Psb28, a photosystem II reaction center protein from Cyanophora paradoxa, posed a problem of mixed chemistry. Its site combined an exposed strand edge, a partly nonpolar helix face and a loop rich in polar and charged groups. A binder had to cover the nonpolar surface while replacing the hydrogen bonds that the polar groups would otherwise make with water.

Target sequence: MAKIQFIQGVDEEAIPDVKLSRSQDGANGIAKFYFDKPTVFDVYQGEITGLYLIDEEGELSTRTVYAKFINGKPQSIEASYIMNNREEWERFIRFMERYAKQNDLSFTKAKN

Starting antibody Fv: VH: QITLKESGPTLVKPTQTLTLTCTFSGFSLDTLFVSVSWIRQPPGKALEWLASIDWDDEKDYNPSLKSRLTVTKDTSKNQVVLTMTNMDPVDTATYYCARLYRNDRIYWGQGTLVTVSS VL: DIQMTQSPSSLSTSVGDRVTITCRASQDISKYLAWYQQKPGKAPKLLIYDATKLKSGVASRFSGSGSGTDFTFTISSLQPEDVATYFCQQLLELPLTFGQGTKLEIK

In silico complex, binder last:
Amino acid sequence: MAKIQFIQGVDEEAIPDVKLSRSQDGANGIAKFYFDKPTVFDVYQGEITGLYLIDEEGELSTRTVYAKFINGKPQSIEASYIMNNREEWERFIRFMERYAKQNDLSFTKAKN
Amino acid sequence: QITLKESGPTLVKPTQTLTLTCTFSGFSLDTLFVSVSWIRQPPGKALEWLASIDWDDEKDYNPSLKSRLTVTKDTSKNQVVLTMTNMDPVDTATYYCARLYRNDRIYWGQGTLVTVSS
Amino acid sequence: DIQMTQSPSSLSTSVGDRVTITCRASQDISKYLAWYQQKPGKAPKLLIYDATKLKSGVASRFSGSGSGTDFTFTISSLQPEDVATYFCQQLLELPLTFGQGTKLEIK
């Protein structure tokens, strides 16, 4: 089961928008996550310092996580996950495919 | 905050090519798993799916119309373009662009009526 | 292709009446069915998704039931603002296909 967490052990229920960029030679990539009104703010008990992507293959993480505030209250989270080679890219894509399927994010295609 | 809007000609003569543009906001086709679809509705008839294009530039077409349809995107402009060749009076319909998912993340444009007549 | 057969094609009834509309899919579509309301000159409005789930902000008099091939849409007590065409859509596979619609009127 694919999970996203900001606090380990606490599943995040908000579905992020994820934007991918990849270098022309395929050696590098970055995924930028955008969470609007993430549910971690409803259980906030400390500083959010990471994003954790967890599935049956293990955990991927990044510390590049920023909260955005309106009127002194947190409203959104942005995070960046950097991929430095093809293997990291392929591992990340496998996570995202599992997560998308689990959350009905994939558009249905007529494939046999 | 997600919106889609169709633009293009409202009157087309038989045999001409129709070009429609969907301009959207509140999302981008750089976003994983995002897809935009074109659907039409002839007056008083059922909706008919025409084509879809996704974040990965994968295109899908209704098999009955595939030879007449082309869908493209311009991610930087938040636009998707449908081209339909050899228009006929039976193609008179309201044309919609939409995001269609299996869950509740479904959004429709307002639609644009295209009339095909001499 | 999955064909969606909807009945009735039209219905005229009174304010306060219970309304029932059915859709049948030509093959098993699991729960992947949506119900829409469409008023003249307007885009479809999503009412029900996953066959049974009410879209946020939609009145509780609307409901859906069924799975597999046979699906039912119900308005528990018809209101004047419910005059519209209602139709189903399958979201299991491409091509996406739609029921032909039920025109609902108040006599």
């Amino acid at each position: 089961m694919a999970k996203i967490q900001f606090i380990q052990g606490v599943d995040e229920e908000a579905i992020p928008d994820v934007k991918l960029s990849r270098s022309q030679d395929g050696a590098n990539g970055i995924a930028k996550f955008y969470f609007d009104k993430p549910t971690v703010f409803d259980v906030y008990q400390g500083e959010i310092t990471g994003l954790y992507l967890i599935d049956e293959e293990g955990e991927l993480s990044t510390r590049t996580v920023y909260a955005k505030f309106i009127n002194g209250k947190p409203q959104s989270i942005e995070a960046s996950y950097i991929m430095n080679n093809r293997e990291e890219w392929e591992r990340f894509i496998r996570f995202m495919e599992r997560y998308a399927k689990q959350n009905d994010l994939s558009f249905t295609k007529a494939k046999n | 905050q997600i919106t889609l809007k169709e633009s293009g000609p409202t009157l087309v003569k038989p045999t001409q090519t129709l070009t429609l543009t969907c301009t959207f906001s509140g999302f981008s086709l750089d976003t994983l798993f995002v897809s935009v679809s074109w659907i039409r509705q002839p007056p008083g008839k059922a909706l008919e799916w025409l084509a879809s294009i996704d974040w990965d530039d994968e295109k899908d077409y209704n098999p009955s119309l595939k030879s007449r349809l082309t869908v493209t995107k311009d991610t930087s402009k938040n636009q998707v373009v449908l081209t339909m060749t050899n228009m006929d009076p039976v193609d008179t319909a309201t044309y919609y662009c939409a995001r269609l998912y299996r869950n509740d993340r479904i959004y429709w444009g307002q639609g644009t009526l295209v009339t095909v007549s001499s | 292709d999955i064909q969606m057969t909807q009945s009735p094609s039209s219905l005229s009834t009174s304010v306060g009446d219970r309304v029932t509309i059915t859709c049948r899919a030509s093959q098993d579509i699991s729960k992947y069915l949506a119900w829409y309301q469409q008023k003249p000159g307007k885009a479809p409005k999503l009412l029900i998704y996953d066959a049974t789930k009410l879209k946020s902000g939609v009145a509780s008099r609307f409901s859906g039931s069924g799975s597999g091939t046979d699906f039912t849409f119900t308005i528990s007590s018809l209101q004047p603002e419910d005059v519209a065409t209602y139709f189903c859509q399958q979201l299991l596979e491409l091509p996406l296909t739609f029921g032909q619609g039920t025109k609902l009127e108040i006599k």

Numbering runs sequentially along each chain; binder residues are marked VH or VL, and unmarked residues belong to the target. All structures and binding effects described here came from computational prediction, not from experiment.

At the start, VH L32 in CDR-H1 paired its backbone with strand residue V18, and VH F33 lay against the helix. Acidic residues of CDR-H2 formed salt bridges with K109, while CDR-H3 reached the same loop at D104 and T108.

## Round 1: VH D30S and VH N103R

Against the starting design, VH D30S with VH N103R had the predicted advantage. VH D30 had only grazed the strand, whereas serine packed on K19 and made a backbone-to-backbone hydrogen bond with L20. At VH 103, arginine kept the asparagine's hydrogen bond to the D104 backbone, added a salt bridge to its carboxylate and packed on F107. A long cationic side chain plausibly suited this acidic and aromatic patch, although either mutation could have supplied the gain. The pair became the baseline, the design on which further mutations were made.

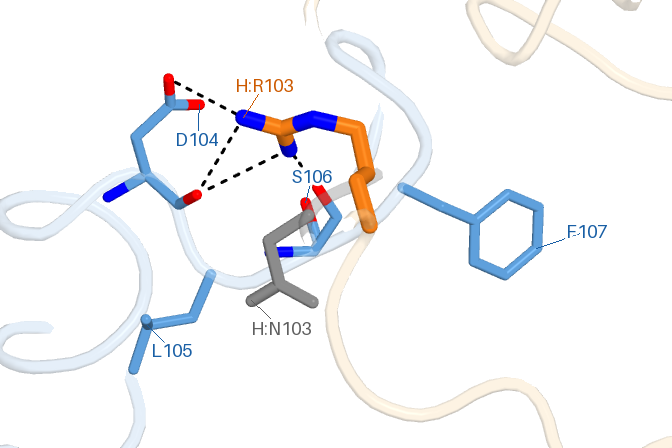
VH N103R near D104 and F107, with the old binder laid onto the new pose, the old side chain gray, the new one orange and target residues blue. Throughout, dashed lines are the polar contacts of just the one model drawn; the description keeps to bonds found in a majority of the models.

## Round 2: VH L32I and VH R102K

Applied to the baseline, VH L32I with VH R102K was predicted to be binding-neutral. Isoleucine reproduced leucine's backbone bond to V18 and its packing on V18, L20 and M96. In CDR-H3, lysine traded arginine's contacts with I15 and L105 for packing on D104 and F107 and a hydrogen bond to the S106 backbone. Neither mutation was kept.

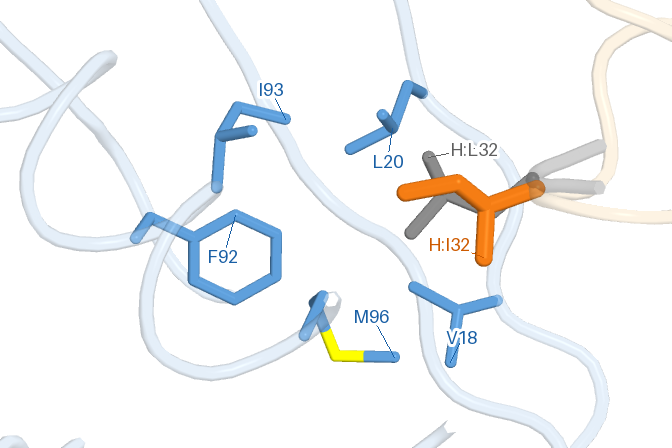
VH L32I beside V18, L20 and M96.

## Round 3: VH F33W and VL E93I

For VH F33W with VL E93I, modelled binding held steady. Tryptophan retained phenylalanine's packing on M96 and A100 and extended to L105, S106 and K109. However, the binder shifted, and VH S30 lost K19 while VH W55 lost L20, so gains and losses may have cancelled. VL 93, in CDR-L3, made no lasting contact as either residue. The baseline stood.

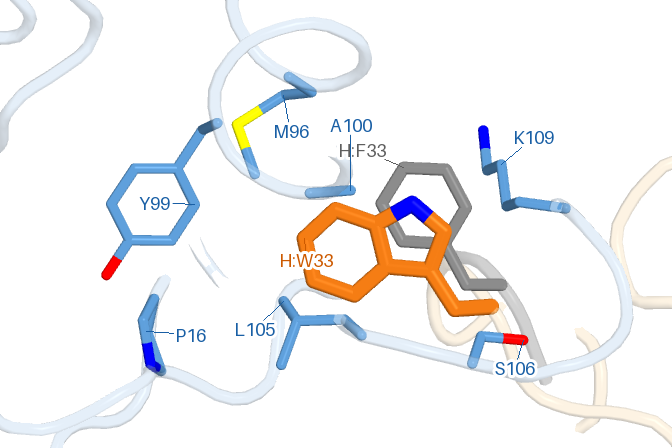
VH F33W among M96, A100, L105, S106 and K109.

## Round 4: VH F33W

VH F33W alone tied with the baseline in predicted binding and was not kept. The larger ring added Y99 and L105 to the existing contacts with M96 and A100. Phenylalanine apparently already covered the useful part of this helix surface.

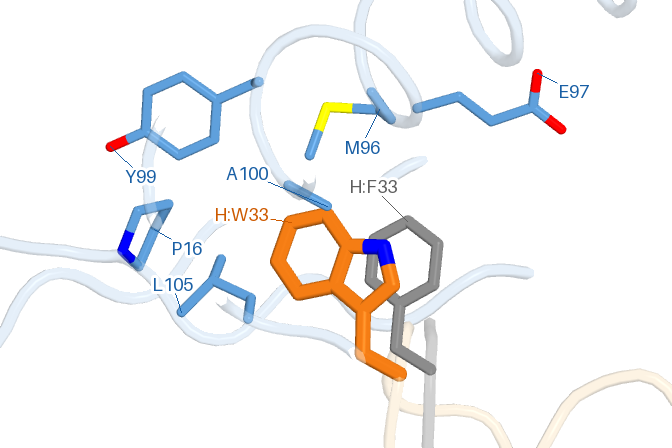
VH F33W beside M96, Y99, A100 and L105.

## Round 5: VH R102K

On its own, VH R102K strongly disfavored predicted binding and was dropped. Arginine had packed on I15 and L105, but the lysine variant could not be placed reliably on the target, leaving no contacts to interpret. Because the same mutation had been tolerated alongside VH L32I, the cost of lysine remained uncertain.

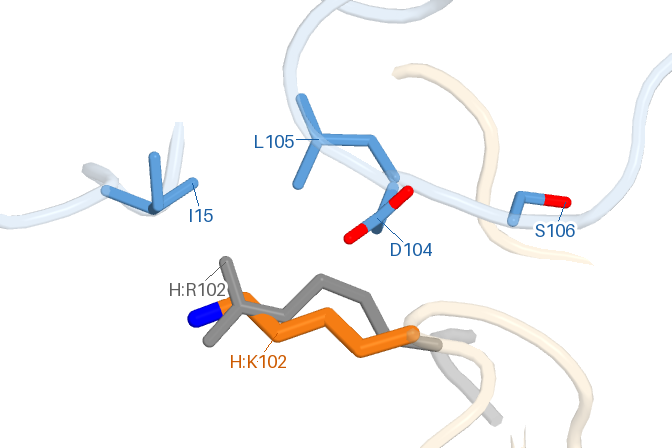
VH R102K with I15, D104, L105 and S106.

## Round 6: VH T31F

With VH T31F, predicted binding was much higher. Threonine at this CDR-H1 position had barely reached V18 and K19. Phenylalanine packed across D17, V18 and K19 and also met Y34. The flat ring probably suited the strand surface, where even a charged residue such as lysine offers a hydrocarbon stem to pack against. This gain belonged to a single mutation, which joined the baseline.

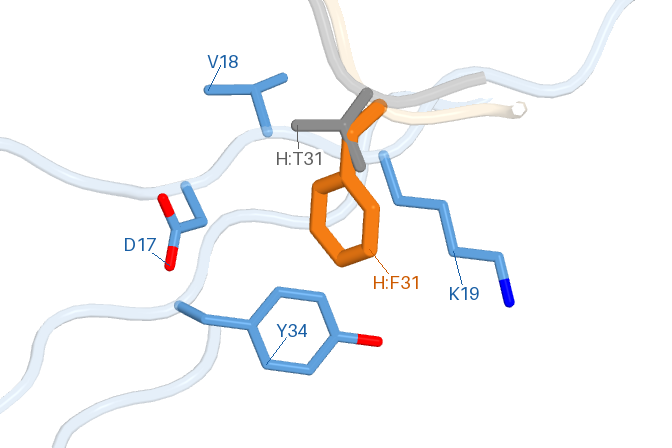
VH T31F beside D17, V18, K19 and Y34.

## Round 7: VH R102N and VH R103H

When VH R102N with VH R103H was compared with the baseline, the baseline had a large predicted advantage. There, VH R102 packed on I15, hydrogen-bonded to the P16 backbone and formed a salt bridge with D17; asparagine only packed on L105. Histidine at VH 103 still touched D104 and bonded to its backbone, but lost the salt bridge, a bond to the S106 backbone and the packing on F107. The binder also moved. Removing long, positive side chains from beside acidic residues was a likely cause, though their shares could not be separated. Both arginines stayed.

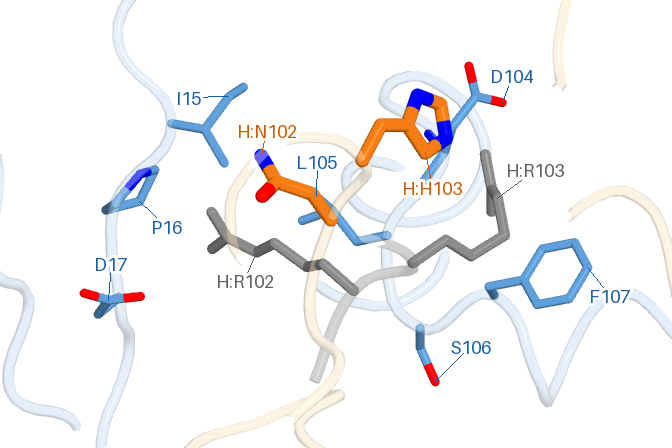
VH R102N and VH R103H with I15, D17, D104, L105 and F107.

## Round 8: VH R102Q

Introduced into the baseline, VH R102Q disfavored computed binding and was discarded. Glutamine packed on D104 and F107 in place of arginine's contacts with I15, P16 and D17, and VH S30 lost its hold on the strand. Since lysine had not dependably replaced arginine either, the reach and shape of the guanidinium group may have mattered beyond its charge.

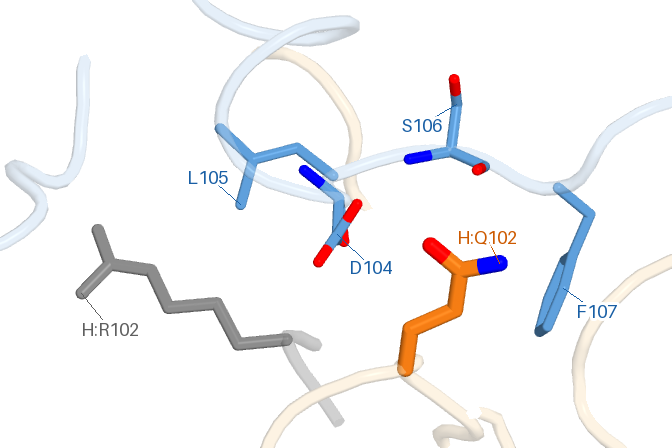
VH R102Q near D104 and F107, with the old binder laid onto the new pose.

## Round 9: VH S30Q and VH D56E

For VH S30Q with VH D56E, predicted binding was higher. Glutamine preserved serine's packing on K19 and backbone pairing with L20, then added hydrogen bonds to the L20 backbone and to S21. Its longer, neutral amide seemed well matched to the polar strand edge. VH 56, in CDR-H2, had no persistent contact before or after, so the contacts pointed toward glutamine, but no variant isolated it. Both mutations entered the baseline.

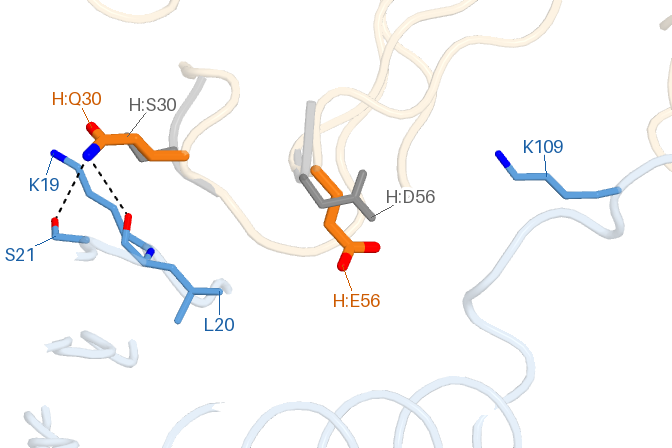
VH S30Q and VH D56E with K19, L20, S21 and K109.

## Round 10: VH Q30D and VH R103S

Set against the baseline, VH Q30D with VH R103S fell far behind in predicted binding. Aspartate gained a salt bridge with K19 but gave up glutamine's hydrogen bonds to L20 and S21. Serine at VH 103 kept none of arginine's contacts with D104 and F107, and the binder settled differently. New salt bridges, here and in CDR-H2, apparently could not offset the combined losses. The pair was rejected.

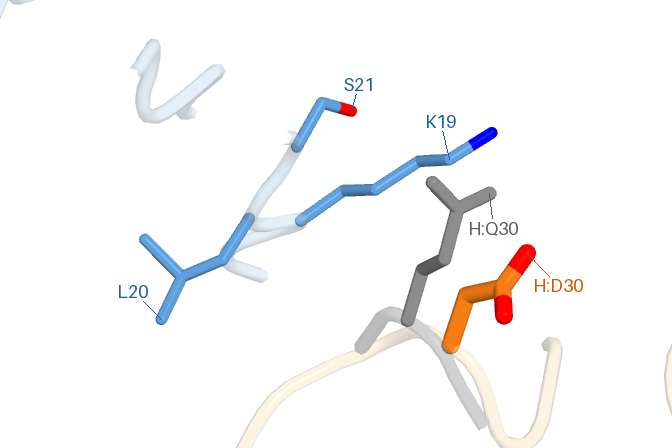
VH Q30D beside K19, L20 and S21.

## Round 11: VH F31W

Applied to the baseline, VH F31W was predicted to disfavor binding. Tryptophan packed on D17, V18, K19 and Y34, just as phenylalanine had, so the local contacts did not explain the decline. Elsewhere, VH R103 lost F107 and contacts appeared near the target's C terminus, perhaps as the interface adjusted to the bulkier ring. Phenylalanine stayed.

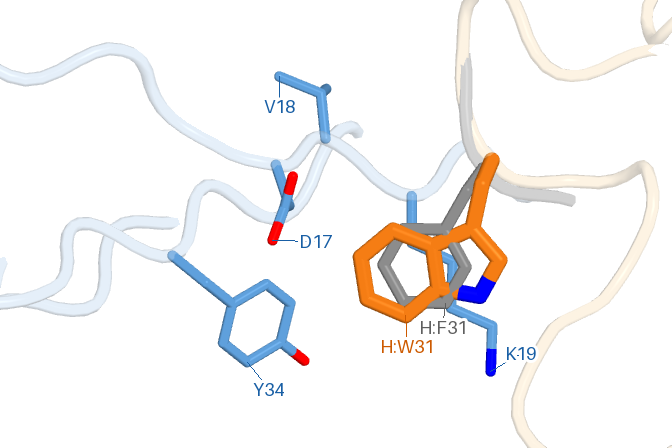
VH F31W beside D17, V18, K19 and Y34.

## Round 12: VH Q30D and VH Y101G

For VH Q30D with VH Y101G, computed binding was much lower. Aspartate again exchanged the bonds to L20 and S21 for a salt bridge with K19. VH Y101 had only brushed the target, as did glycine, but glycine's flexibility may have loosened CDR-H3. The binder shifted, losing some packing on V18, L20 and F107. Either mutation could have been responsible, and neither was kept.

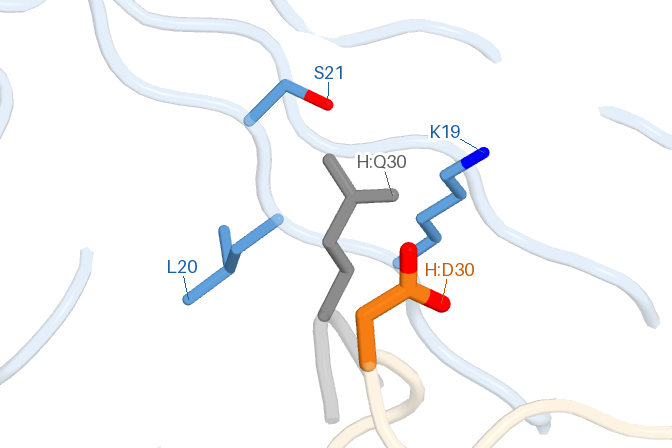
VH Q30D with K19, L20 and S21.

## Round 13: VH F33Y and VH Y101F

VH F33Y with VH Y101F drew level with the baseline in predicted binding. Tyrosine at VH 33 kept A100 but lost M96 and E97, while VH 101 remained at the margin of the interface. VH R99 gained a salt bridge with D17 as other CDR-H3 contacts lapsed, possibly balancing the changes. The baseline was retained.

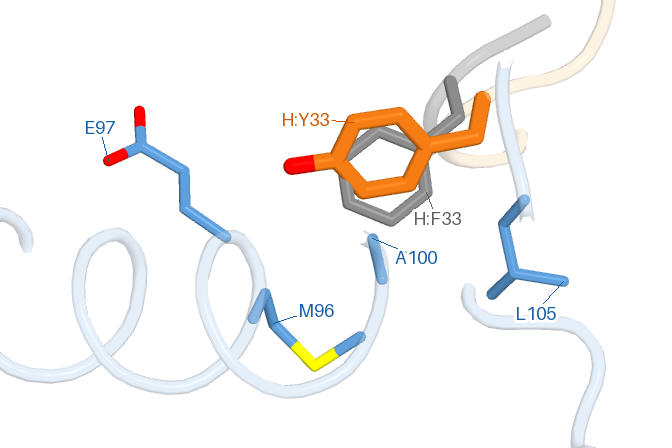
VH F33Y near M96, E97 and A100.

## Round 14: VL Q27Y

Added to the baseline, VL Q27Y was binding-neutral in the prediction and was not adopted. Neither glutamine nor tyrosine at this CDR-L1 position held any stable contact with the target, which probably explained the tie.

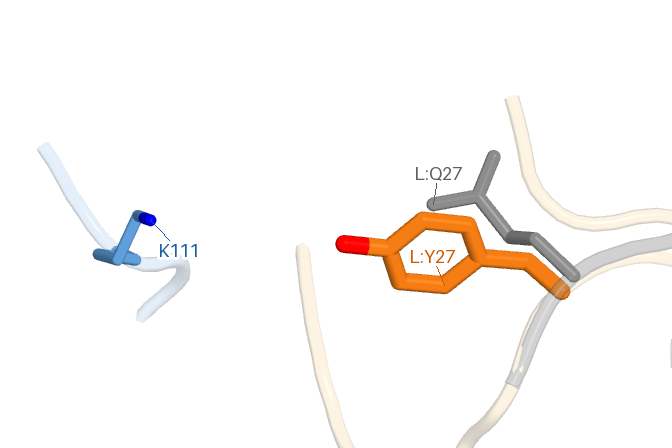
VL Q27Y with K111.

## What the target wanted

The best design came from round 9 and was predicted to bind far better than the start. It carried VH D30Q, VH T31F, VH D56E and VH N103R.

Final sequence: VH: QITLKESGPTLVKPTQTLTLTCTFSGFSLQFLFVSVSWIRQPPGKALEWLASIDWEDEKDYNPSLKSRLTVTKDTSKNQVVLTMTNMDPVDTATYYCARLYRRDRIYWGQGTLVTVSS VL: DIQMTQSPSSLSTSVGDRVTITCRASQDISKYLAWYQQKPGKAPKLLIYDATKLKSGVASRFSGSGSGTDFTFTISSLQPEDVATYFCQQLLELPLTFGQGTKLEIK

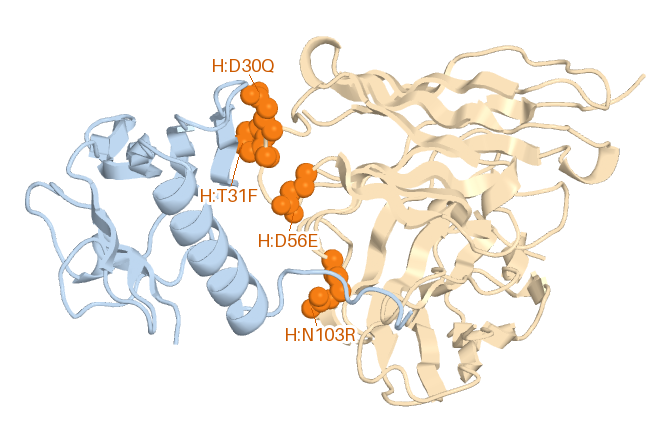
The final complex, with the target pale blue, the binder pale orange and side chains that differ from the start as orange spheres.

The predictions favored a CDR-H1 that followed the strand edge and covered the surface beside it. The clearest preference was for phenylalanine at VH 31, over both threonine and tryptophan. Around it, the favored design had a neutral amide at VH 30 bonding to L20 and S21, an aliphatic residue at VH 32 against V18, L20 and M96, and an aromatic ring at VH 33 on the helix, where extra size brought no benefit.

In CDR-H3, the predictions favored arginine at VH 102, near I15, and at VH 103, spanning D104 and F107, although VH 103 was never varied alone. They argued against shorter, neutral replacements for these arginines and, on the evidence of paired mutations only, against aspartate at VH 30 and glycine at VH 101. Designs that kept the strand hydrogen bonds and nonpolar packing were predicted to bind better than those that lost both while gaining salt bridges.